# Shaping a nanobody against an acyl carrier protein

The surface covered by this nanobody was a mostly helical face of the polyketide-8 synthase acyl carrier protein from Pseudonocardiaceae, where hydrophobic side chains lay among acidic ones. All structures and outcomes here were computed by a model, and none was measured in an experiment.

Target, possibly one domain of the protein: MNALVAERSDEIKQLVCRVLEVDAEQVSETDLFIDDLEADSMKMIELLAHLEIEFDVEIDEDELARLVNLRGVYEVLSAALDA

Starting nanobody: QVQLQESGGGLVQAGGSLRLSCAASGTISNIRIGGWYRQAPGKEREFVAAISIRGITEYADSVKGRFTISRDNAKNTVYLQMNSLKPEDTAVYYCAVIVISSRFFDSYDYWGQGTQVTVSS

Predicted complex (target, then binder):
Amino acid sequence: MNALVAERSDEIKQLVCRVLEVDAEQVSETDLFIDDLEADSMKMIELLAHLEIEFDVEIDEDELARLVNLRGVYEVLSAALDA
Amino acid sequence: QVQLQESGGGLVQAGGSLRLSCAASGTISNIRIGGWYRQAPGKEREFVAAISIRGITEYADSVKGRFTISRDNAKNTVYLQMNSLKPEDTAVYYCAVIVISSRFFDSYDYWGQGTQVTVSS
């Protein structure tokens, strides 16, 4: 995991939960956004946009499939920041 | 404020095509996320498609392979190309956008008035 992502992991969790409109205290790293947390597909696109703006990174289109849970968010951000 | 102008709805026979347009104007620099929702009589509004500022798209399973969302950044316009239309696609289609403001991080949802799409069997 990229050091910046690890340092800001709670901030990232709060951002994700705010976009998905879920309670951060009820979300694990492995809960699936769509199946477990009932996020719709527009929320997933919105999340991608927020992450790109907040971290000033460009995330590849094929990385969307990995944004399925909070762990995936950390991994995708780490890969973008390490590039 | 942001104003949305929707167009392209109408009546079409099953198997036909329509193209919806949603043009954003007003005090905006760009559409961050553009999308379409639809609502049939007696049903809840459902997601159809969305496109990000960088062109990343998502679709509802019911429309994948038949609908294509796109955008023209120069015109601040989002399009929905609807092919192979079915009677169950009959609904009022609403454009929704999230815009970028130069002074604030802004997540306002702006909604169009809706355009009727009717697919006859």
């Amino acid at each position: 995991m990229n050091a910046l992502v690890a340092e800001r992991s709670d901030e990232i969790k709060q951002l994700v939960c705010r976009v998905l409109e879920v309670d951060a205290e009820q979300v694990s790293e492995t809960d699936l956004f769509i199946d477990d947390l009932e996020a719709d597909s527009m929320k997933m696109i919105e999340l991608l946009a927020h992450l790109e703006i907040e971290f000033d990174v460009e995330i590849d289109e094929d990385e969307l499939a990995r944004l399925v849970n909070l762990r995936g968010v950390y991994e995708v951000l780490s890969a973008a920041l390490d590039a | 404020q942001v104003q949305l102008q929707e167009s392209g709805g109408g009546l079409v026979q099953a198997g036909g095509s329509l193209r919806l347009s949603c043009a954003a104007s007003g005090t905006i620099s760009n559409i961050r996320i553009g999308g379409w929702y639809r609502q049939a009589p007696g049903k809840e509004r459902e997601f159809v498609a969305a496109i990000s500022i960088r062109g990343i798209t998502e679709y509802a399973d019911s429309v994948k392979g038949r609908f294509t969302i796109s955008r023209d950044n120069a015109k601040n316009t989002v399009y929905l190309q609807m092919n192979s239309l079915k009677p169950e696609d009959t609904a009022v289609y609403y454009c929704a956008v999230i815009v970028i403001s130069s002074r604030f991080f802004d997540s306002y949802d702006y909604w169009g008035q809706g355009t009727q799409v009717t697919v006859s069997s």

Numbering runs sequentially along each chain, without an antibody scheme. Mutations always refer to the binder, and each variant was built on and compared with the best design so far, called the baseline. The starting nanobody had no reliable placement on the target.

## The three binding loops

S52Y replaced a small CDR2 serine, whose contacts were still unknown, with tyrosine. It was predicted to be harmful and was dropped. The pose remained uncertain, leaving no structural explanation.

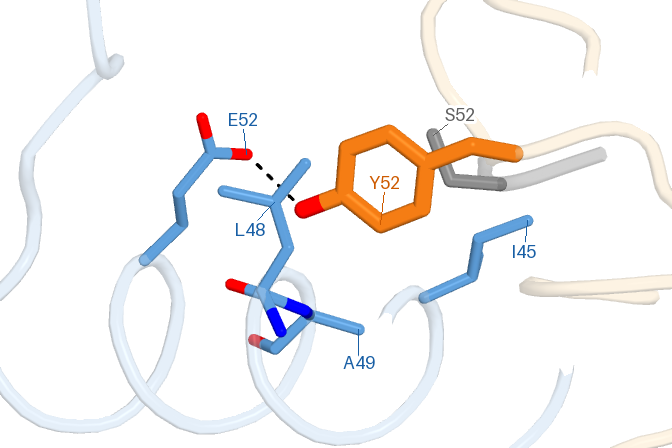
S52Y near target I45, L48, A49 and E52, with the old side chain gray, the new one orange and target residues blue. Only one of the repeated predictions is pictured each time, with dashes for its possible hydrogen bonds; a bond that most other predictions lack is treated as absent in the text.

I33V/I56M shortened an isoleucine in CDR1 and swapped one in CDR2 for flexible methionine, neither having known contacts. The pair was predicted to be harmless, but it did not settle the pose and was not kept.

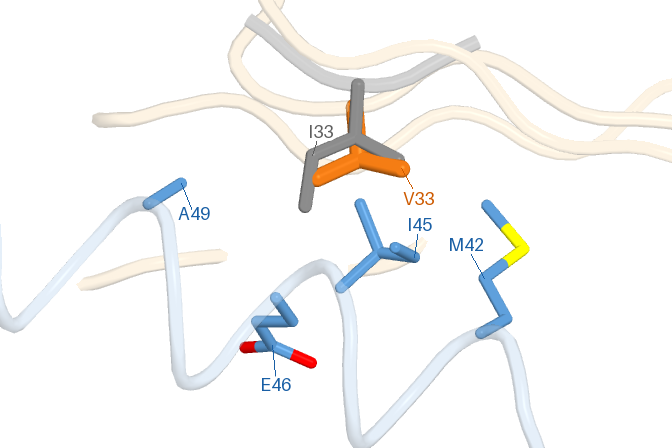
I33V beside target M42, I45, E46 and A49.

S102G removed a CDR3 side chain whose surroundings were equally uncertain. This variant was a better predicted binder and became the baseline. It had a defined pose, although G102 made no consistent contact with the target. Glycine tolerates backbone angles that other residues resist, so it may have helped the loop adopt a suitable shape.

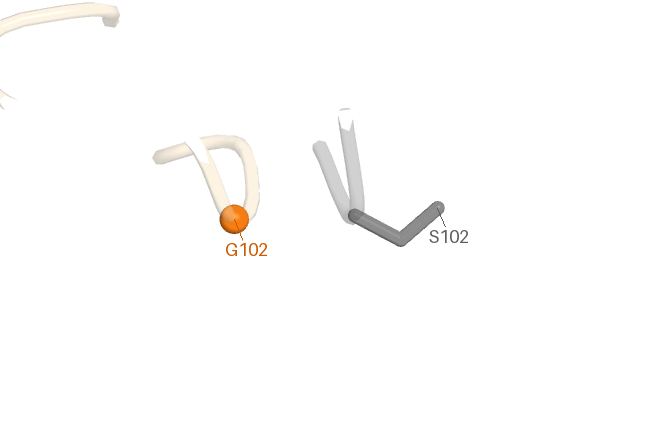
S102G, with the old binder superimposed on the new pose and no target residue near enough to draw.

I33V/S52Y revisited two mutations on this background. Binder I33 lay against target M42, I45 and E46, while binder S52 only grazed target I45. Together they were predicted to be helpful, and both were kept.

V33 retained target M42 and I45. Y52 spread across target I45, L48, A49 and E52 and hydrogen-bonded to that glutamate. Elsewhere, binder S107 gained a hydrogen bond to target H50, and binder A96 left target M42. A ring with a polar tip plausibly suited this hydrophobic patch with an acidic edge, though neither mutation was isolated here. Tyrosine's earlier showing suggested that its value depended on the rest of the binder.

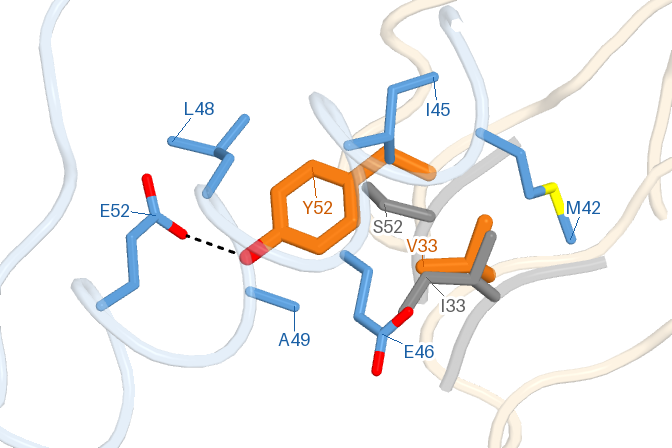
I33V/S52Y among target M42, I45, E46, L48, A49 and E52.

G35T/S107N enlarged a CDR1 glycine that brushed target M42 and the CDR3 serine bonded to target H50. The variant was a much poorer predicted binder and was discarded. No dependable pose remained. Threonine may have crowded the methionine, or asparagine may have misplaced the hydrogen bond.

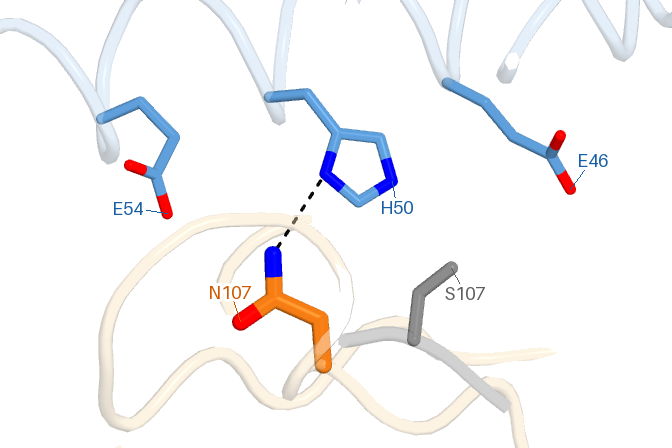
S107N near target E46, H50 and E54.

V99R put a long, charged side chain at a CDR3 position with no regular target contact. It was predicted to be very harmful, and the pose became uncertain. Lost contacts could not explain this, but valine may have supported the loop's shape in a way arginine could not.

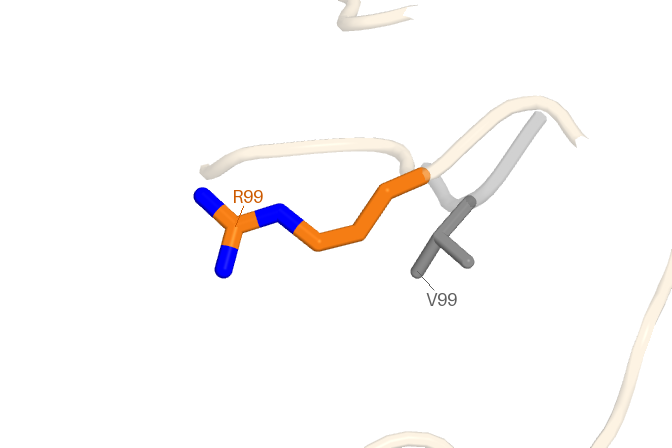
V99R superimposed on the earlier design's pose, with no target residue near enough to draw.

## CDR1 and CDR2 along the central helix

Y52F/E58Q removed the hydroxyl that bonded to target E52 and neutralized binder E58, which rested on target S41 and I45. The result was a far poorer predicted binder, with no trustworthy placement. Phenylalanine kept the ring but could not donate the hydrogen bond, one possible cause, although the glutamine could also have contributed.

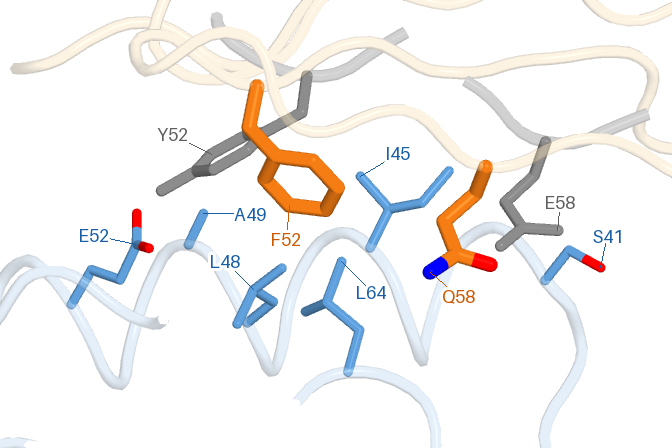
Y52F/E58Q with target S41, I45, L48, A49, E52 and L64.

R32Y/I56V altered two packing residues: binder R32 lay on target I53, and binder I56 on target L64. This combination was predicted to be strongly harmful, and the model no longer placed the binder reliably. A rigid ring may have fitted badly where a flexible, positive chain had been, or valine may have fallen short of the leucine.

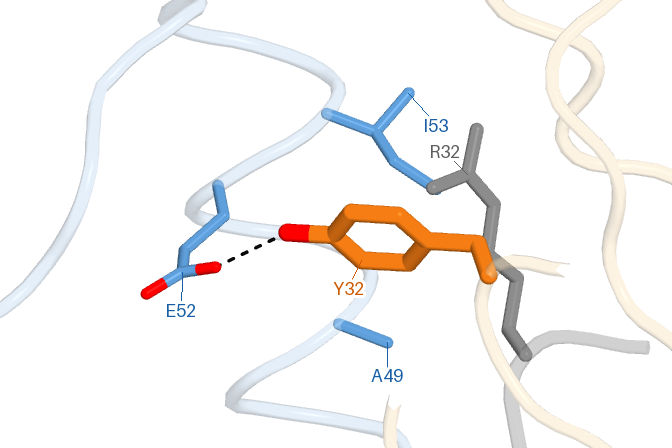
R32Y beside target A49, E52 and I53.

R32V/Y52F shortened the residue on target I53 and again removed the hydroxyl bonded to target E52. Predicted binding was much poorer, and the pose was lost. Each mutation took away something suited to an acidic surface, a positive charge or a hydrogen-bond donor, but their effects could not be separated.

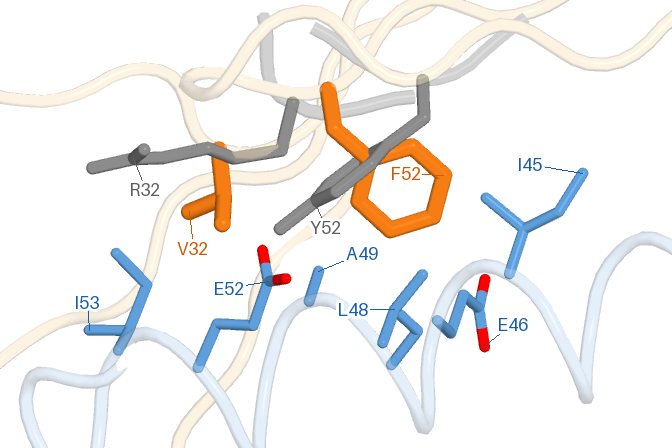
R32V/Y52F with target I45, E46, L48, A49, E52 and I53.

Y52N/E58G removed both the ring covering target I45, L48, A49 and E52 and the binder glutamate on target S41 and I45. It was predicted to be harmful, so the baseline stood. N52 packed only against target I45, and G58 just skimmed target S41 and I45. Binder A50 reached target M42, but binder S107 lost its bond to target H50. The smaller footprint at position 52 was a likely cost.

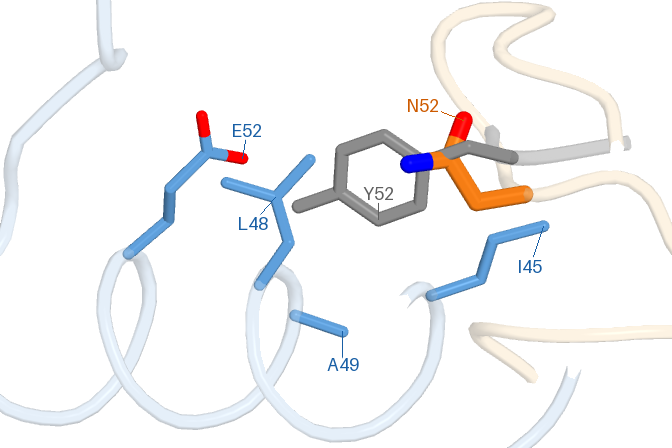
Y52N facing target I45, L48, A49 and E52.

## CDR3 and its neighbors

I100E/D109N added an acid where binder I100 sat on target A49, H50 and I53, and removed one where binder D109 approached the like-charged target E46. The variant was a far poorer predicted binder, without a settled pose. Placing a carboxylate on a largely hydrophobic patch probably outweighed any relief of repulsion, though neither mutation was tested alone.

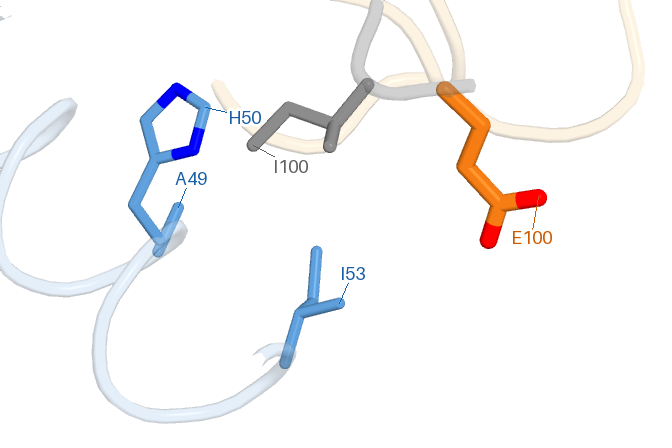
I100E superimposed on the earlier design's pose, near target A49, H50 and I53.

D106E added one methylene to a CDR3 aspartate that lightly touched target H50. Even this was predicted to be very harmful. E106 grazed target R18 and H50, and binder S107 gained packing against that histidine. These contacts did not account for the decline.

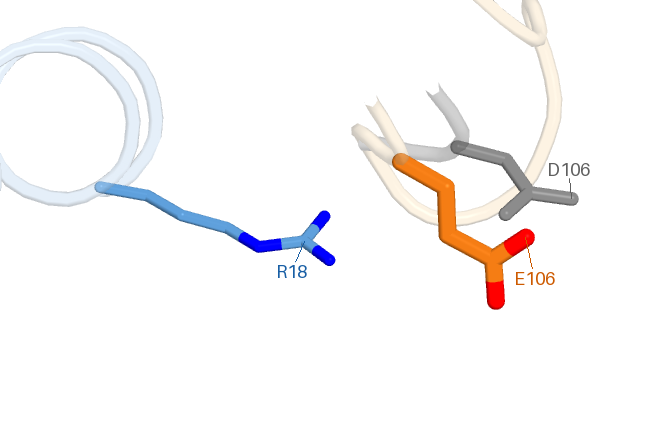
D106E near target R18.

G34S/F104Y added a hydroxyl at each of two positions. Binder G34 brushed target M42, and binder F104 lay against target E11 and E54. The pair was predicted to be helpful and entered the baseline.

S34 still only brushed the methionine, while Y104 gave up the ring's earlier packing and grazed target R18. Binder S107 lost its bond to target H50, but binder R54 formed a salt bridge with target E58. The benefit may therefore have come from a wider adjustment of the interface, attributable to neither mutation alone.

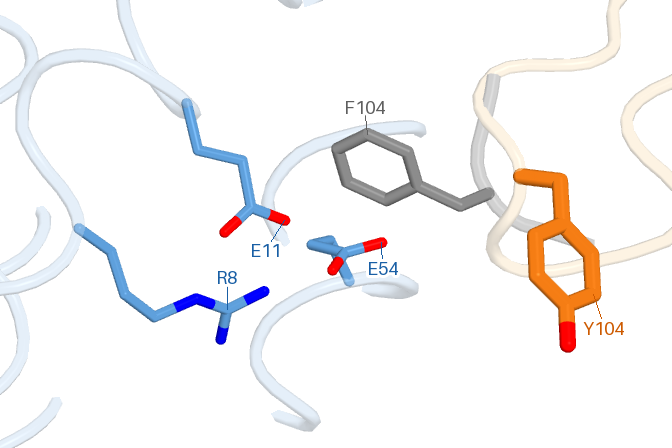
F104Y with target R8, E11 and E54.

E58G/R103V trimmed two charged residues. Binder E58 rested on target I45, while binder R103 packed against target I53 and E54 and hydrogen-bonded to the backbone of that isoleucine. This was a better predicted binder, and it became the baseline.

G58 only skimmed target S41 and I45, and V103 only skimmed target E54. However, binder A50 now met target M42, and binder F105 packed on target H50 and made a backbone hydrogen bond to target R18. Smaller side chains may have let other residues settle closer. The result also pointed to Y52N as the likelier liability in the earlier pairing with E58G.

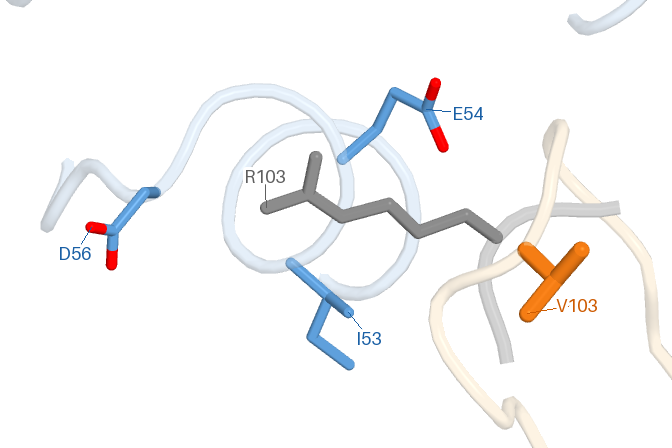
R103V near target I53, E54 and D56.

V103G/D106E changed two lightly engaged residues, with binder V103 grazing target E54 and binder D106 grazing target R18 and H50. It was predicted to be harmless, and the baseline stayed. G103 made a backbone hydrogen bond to target E54, while E106 only brushed target H50. The earlier cost of D106E thus appeared to depend on its surroundings.

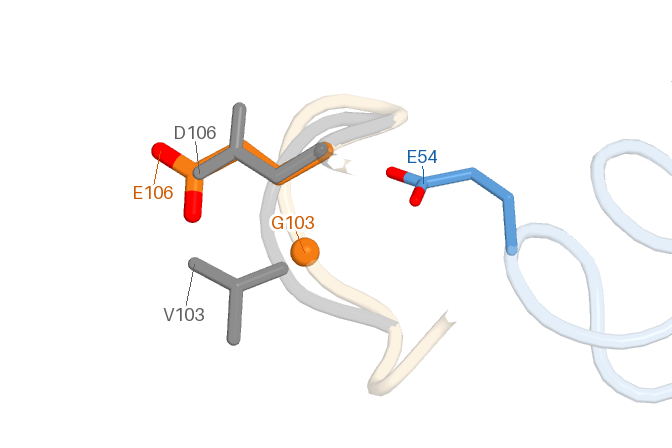
V103G/D106E with target E54.

I100H/S107I made one position more polar and another hydrophobic. Binder I100 covered target A49, H50 and I53, and binder S107 by now hydrogen-bonded to target R18 and E46. The variant was a much poorer predicted binder.

H100 kept only target I53, and I107 packed on target E46 and H50 without the serine's bonds. Binder F105 gained packing on target R18, but binder Y37 and F47 lost their contacts with target D40, and binder A50 left target M42. Mismatched chemistry in CDR3 seemed to have loosened even the framework's hold.

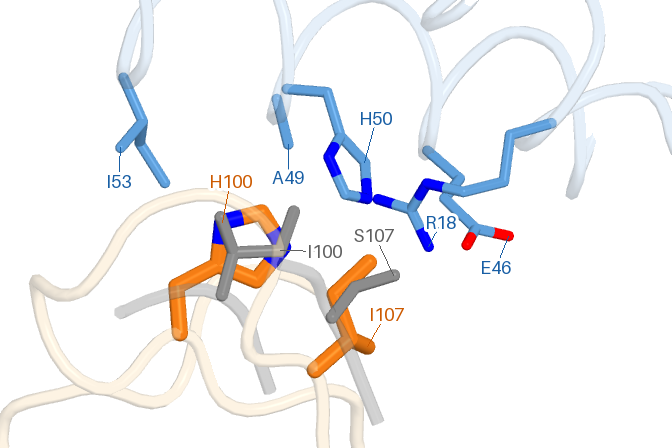
I100H/S107I among target R18, E46, A49, H50 and I53.

I98V removed a methyl group from a CDR3 residue lying on target M42 and E46. It was predicted to be harmless but was not adopted. V98 kept only the glutamate contact, perhaps at little cost because several other binder residues covered the methionine.

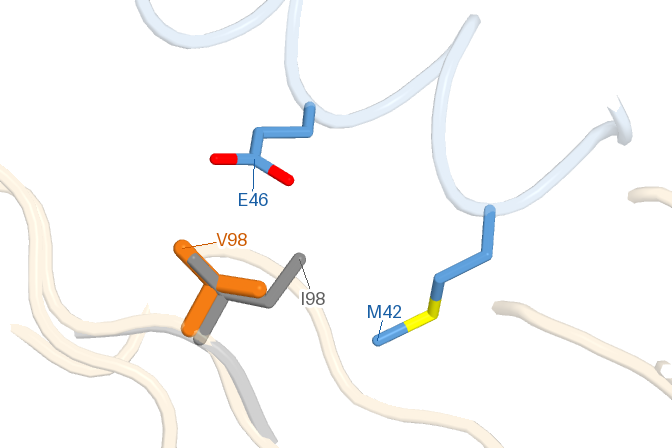
I98V beside target M42 and E46.

## The edges of the interface

R54G/T57V changed two CDR2 residues. Binder R54 formed salt bridges with target E52 and E58, packed on the latter and hydrogen-bonded to the backbone of target I59. Binder T57 merely brushed target I45. The pair was predicted to be severely harmful. G54 had no lasting target contact, while V57 brushed the isoleucine as before. Losing the arginine's polar network was the likelier cause.

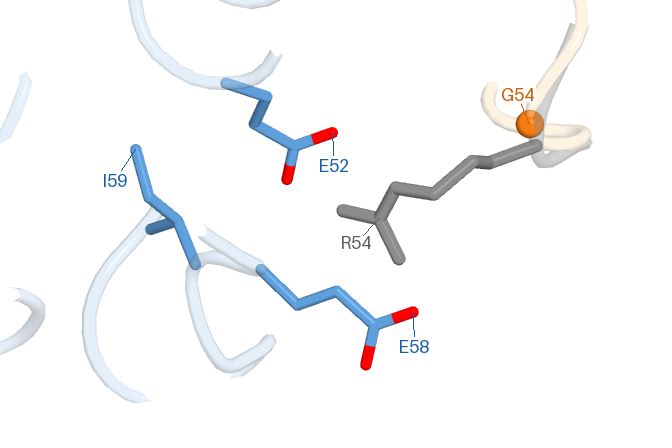
R54G near target E52, E58 and I59.

R32K/I53V made two conservative swaps, at binder R32, which lay on target I53, and at binder I53, which had no persistent target contact. Predicted binding was essentially unchanged, and the baseline was retained. K32 still packed on target I53, and V53 stayed clear of the target. Lysine probably served because it was also long, flexible and positive.

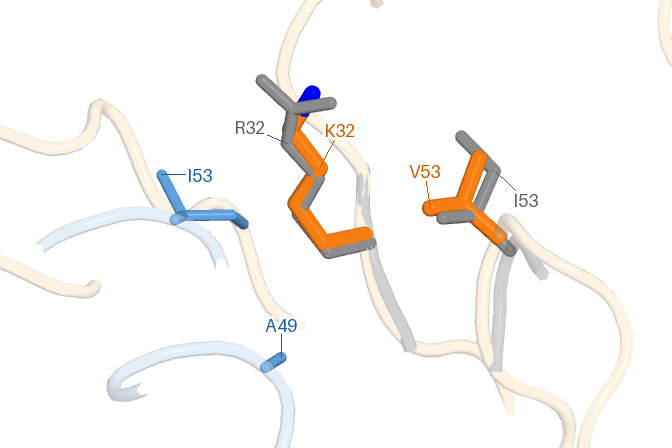
R32K/I53V with target A49 and I53.

## What this target wanted from a binder

The best design carried I33V/G34S/S52Y/E58G/S102G/R103V/F104Y. It was a far better predicted binder than the starting nanobody, with a confidently modelled interface.

Its sequence was: QVQLQESGGGLVQAGGSLRLSCAASGTISNIRVSGWYRQAPGKEREFVAAIYIRGITGYADSVKGRFTISRDNAKNTVYLQMNSLKPEDTAVYYCAVIVISGVYFDSYDYWGQGTQVTVSS

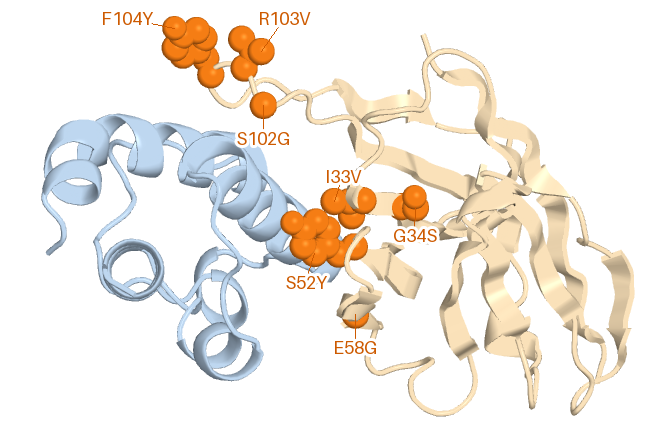
The whole final complex, with the target pale blue, the binder pale orange and side chains that differ from the start as orange spheres.

The predictions favored hydrophobic cover along the target's central helix. Binder V33, Y37, F47, A50 and I98 surrounded target M42, binder I100 covered target A49, H50 and I53, and binder F105 lay among target E11, L15, H50, E54 and F55. Binder I56 reached target L64. At binder position 52, the preferred side chain was tyrosine, which could both pack and hydrogen-bond to target E52.

Around that core, they favored well-placed polar groups: binder R54 between target E52 and E58, binder S107 bonded to target R18 and E46, and binder Y37 bonded to target D40. Arginine or lysine suited binder position 32. Glycine at 102 helped without steady target contact, and small residues at 58 and 103 worked as a pair.

The predictions argued against polar residues at binder position 100, arginine at 99, and replacing Y52, R54 or S107, though most of that evidence came from paired mutations. They also cautioned against judging by contacts alone, since S52Y and D106E each fared differently as the surrounding binder changed.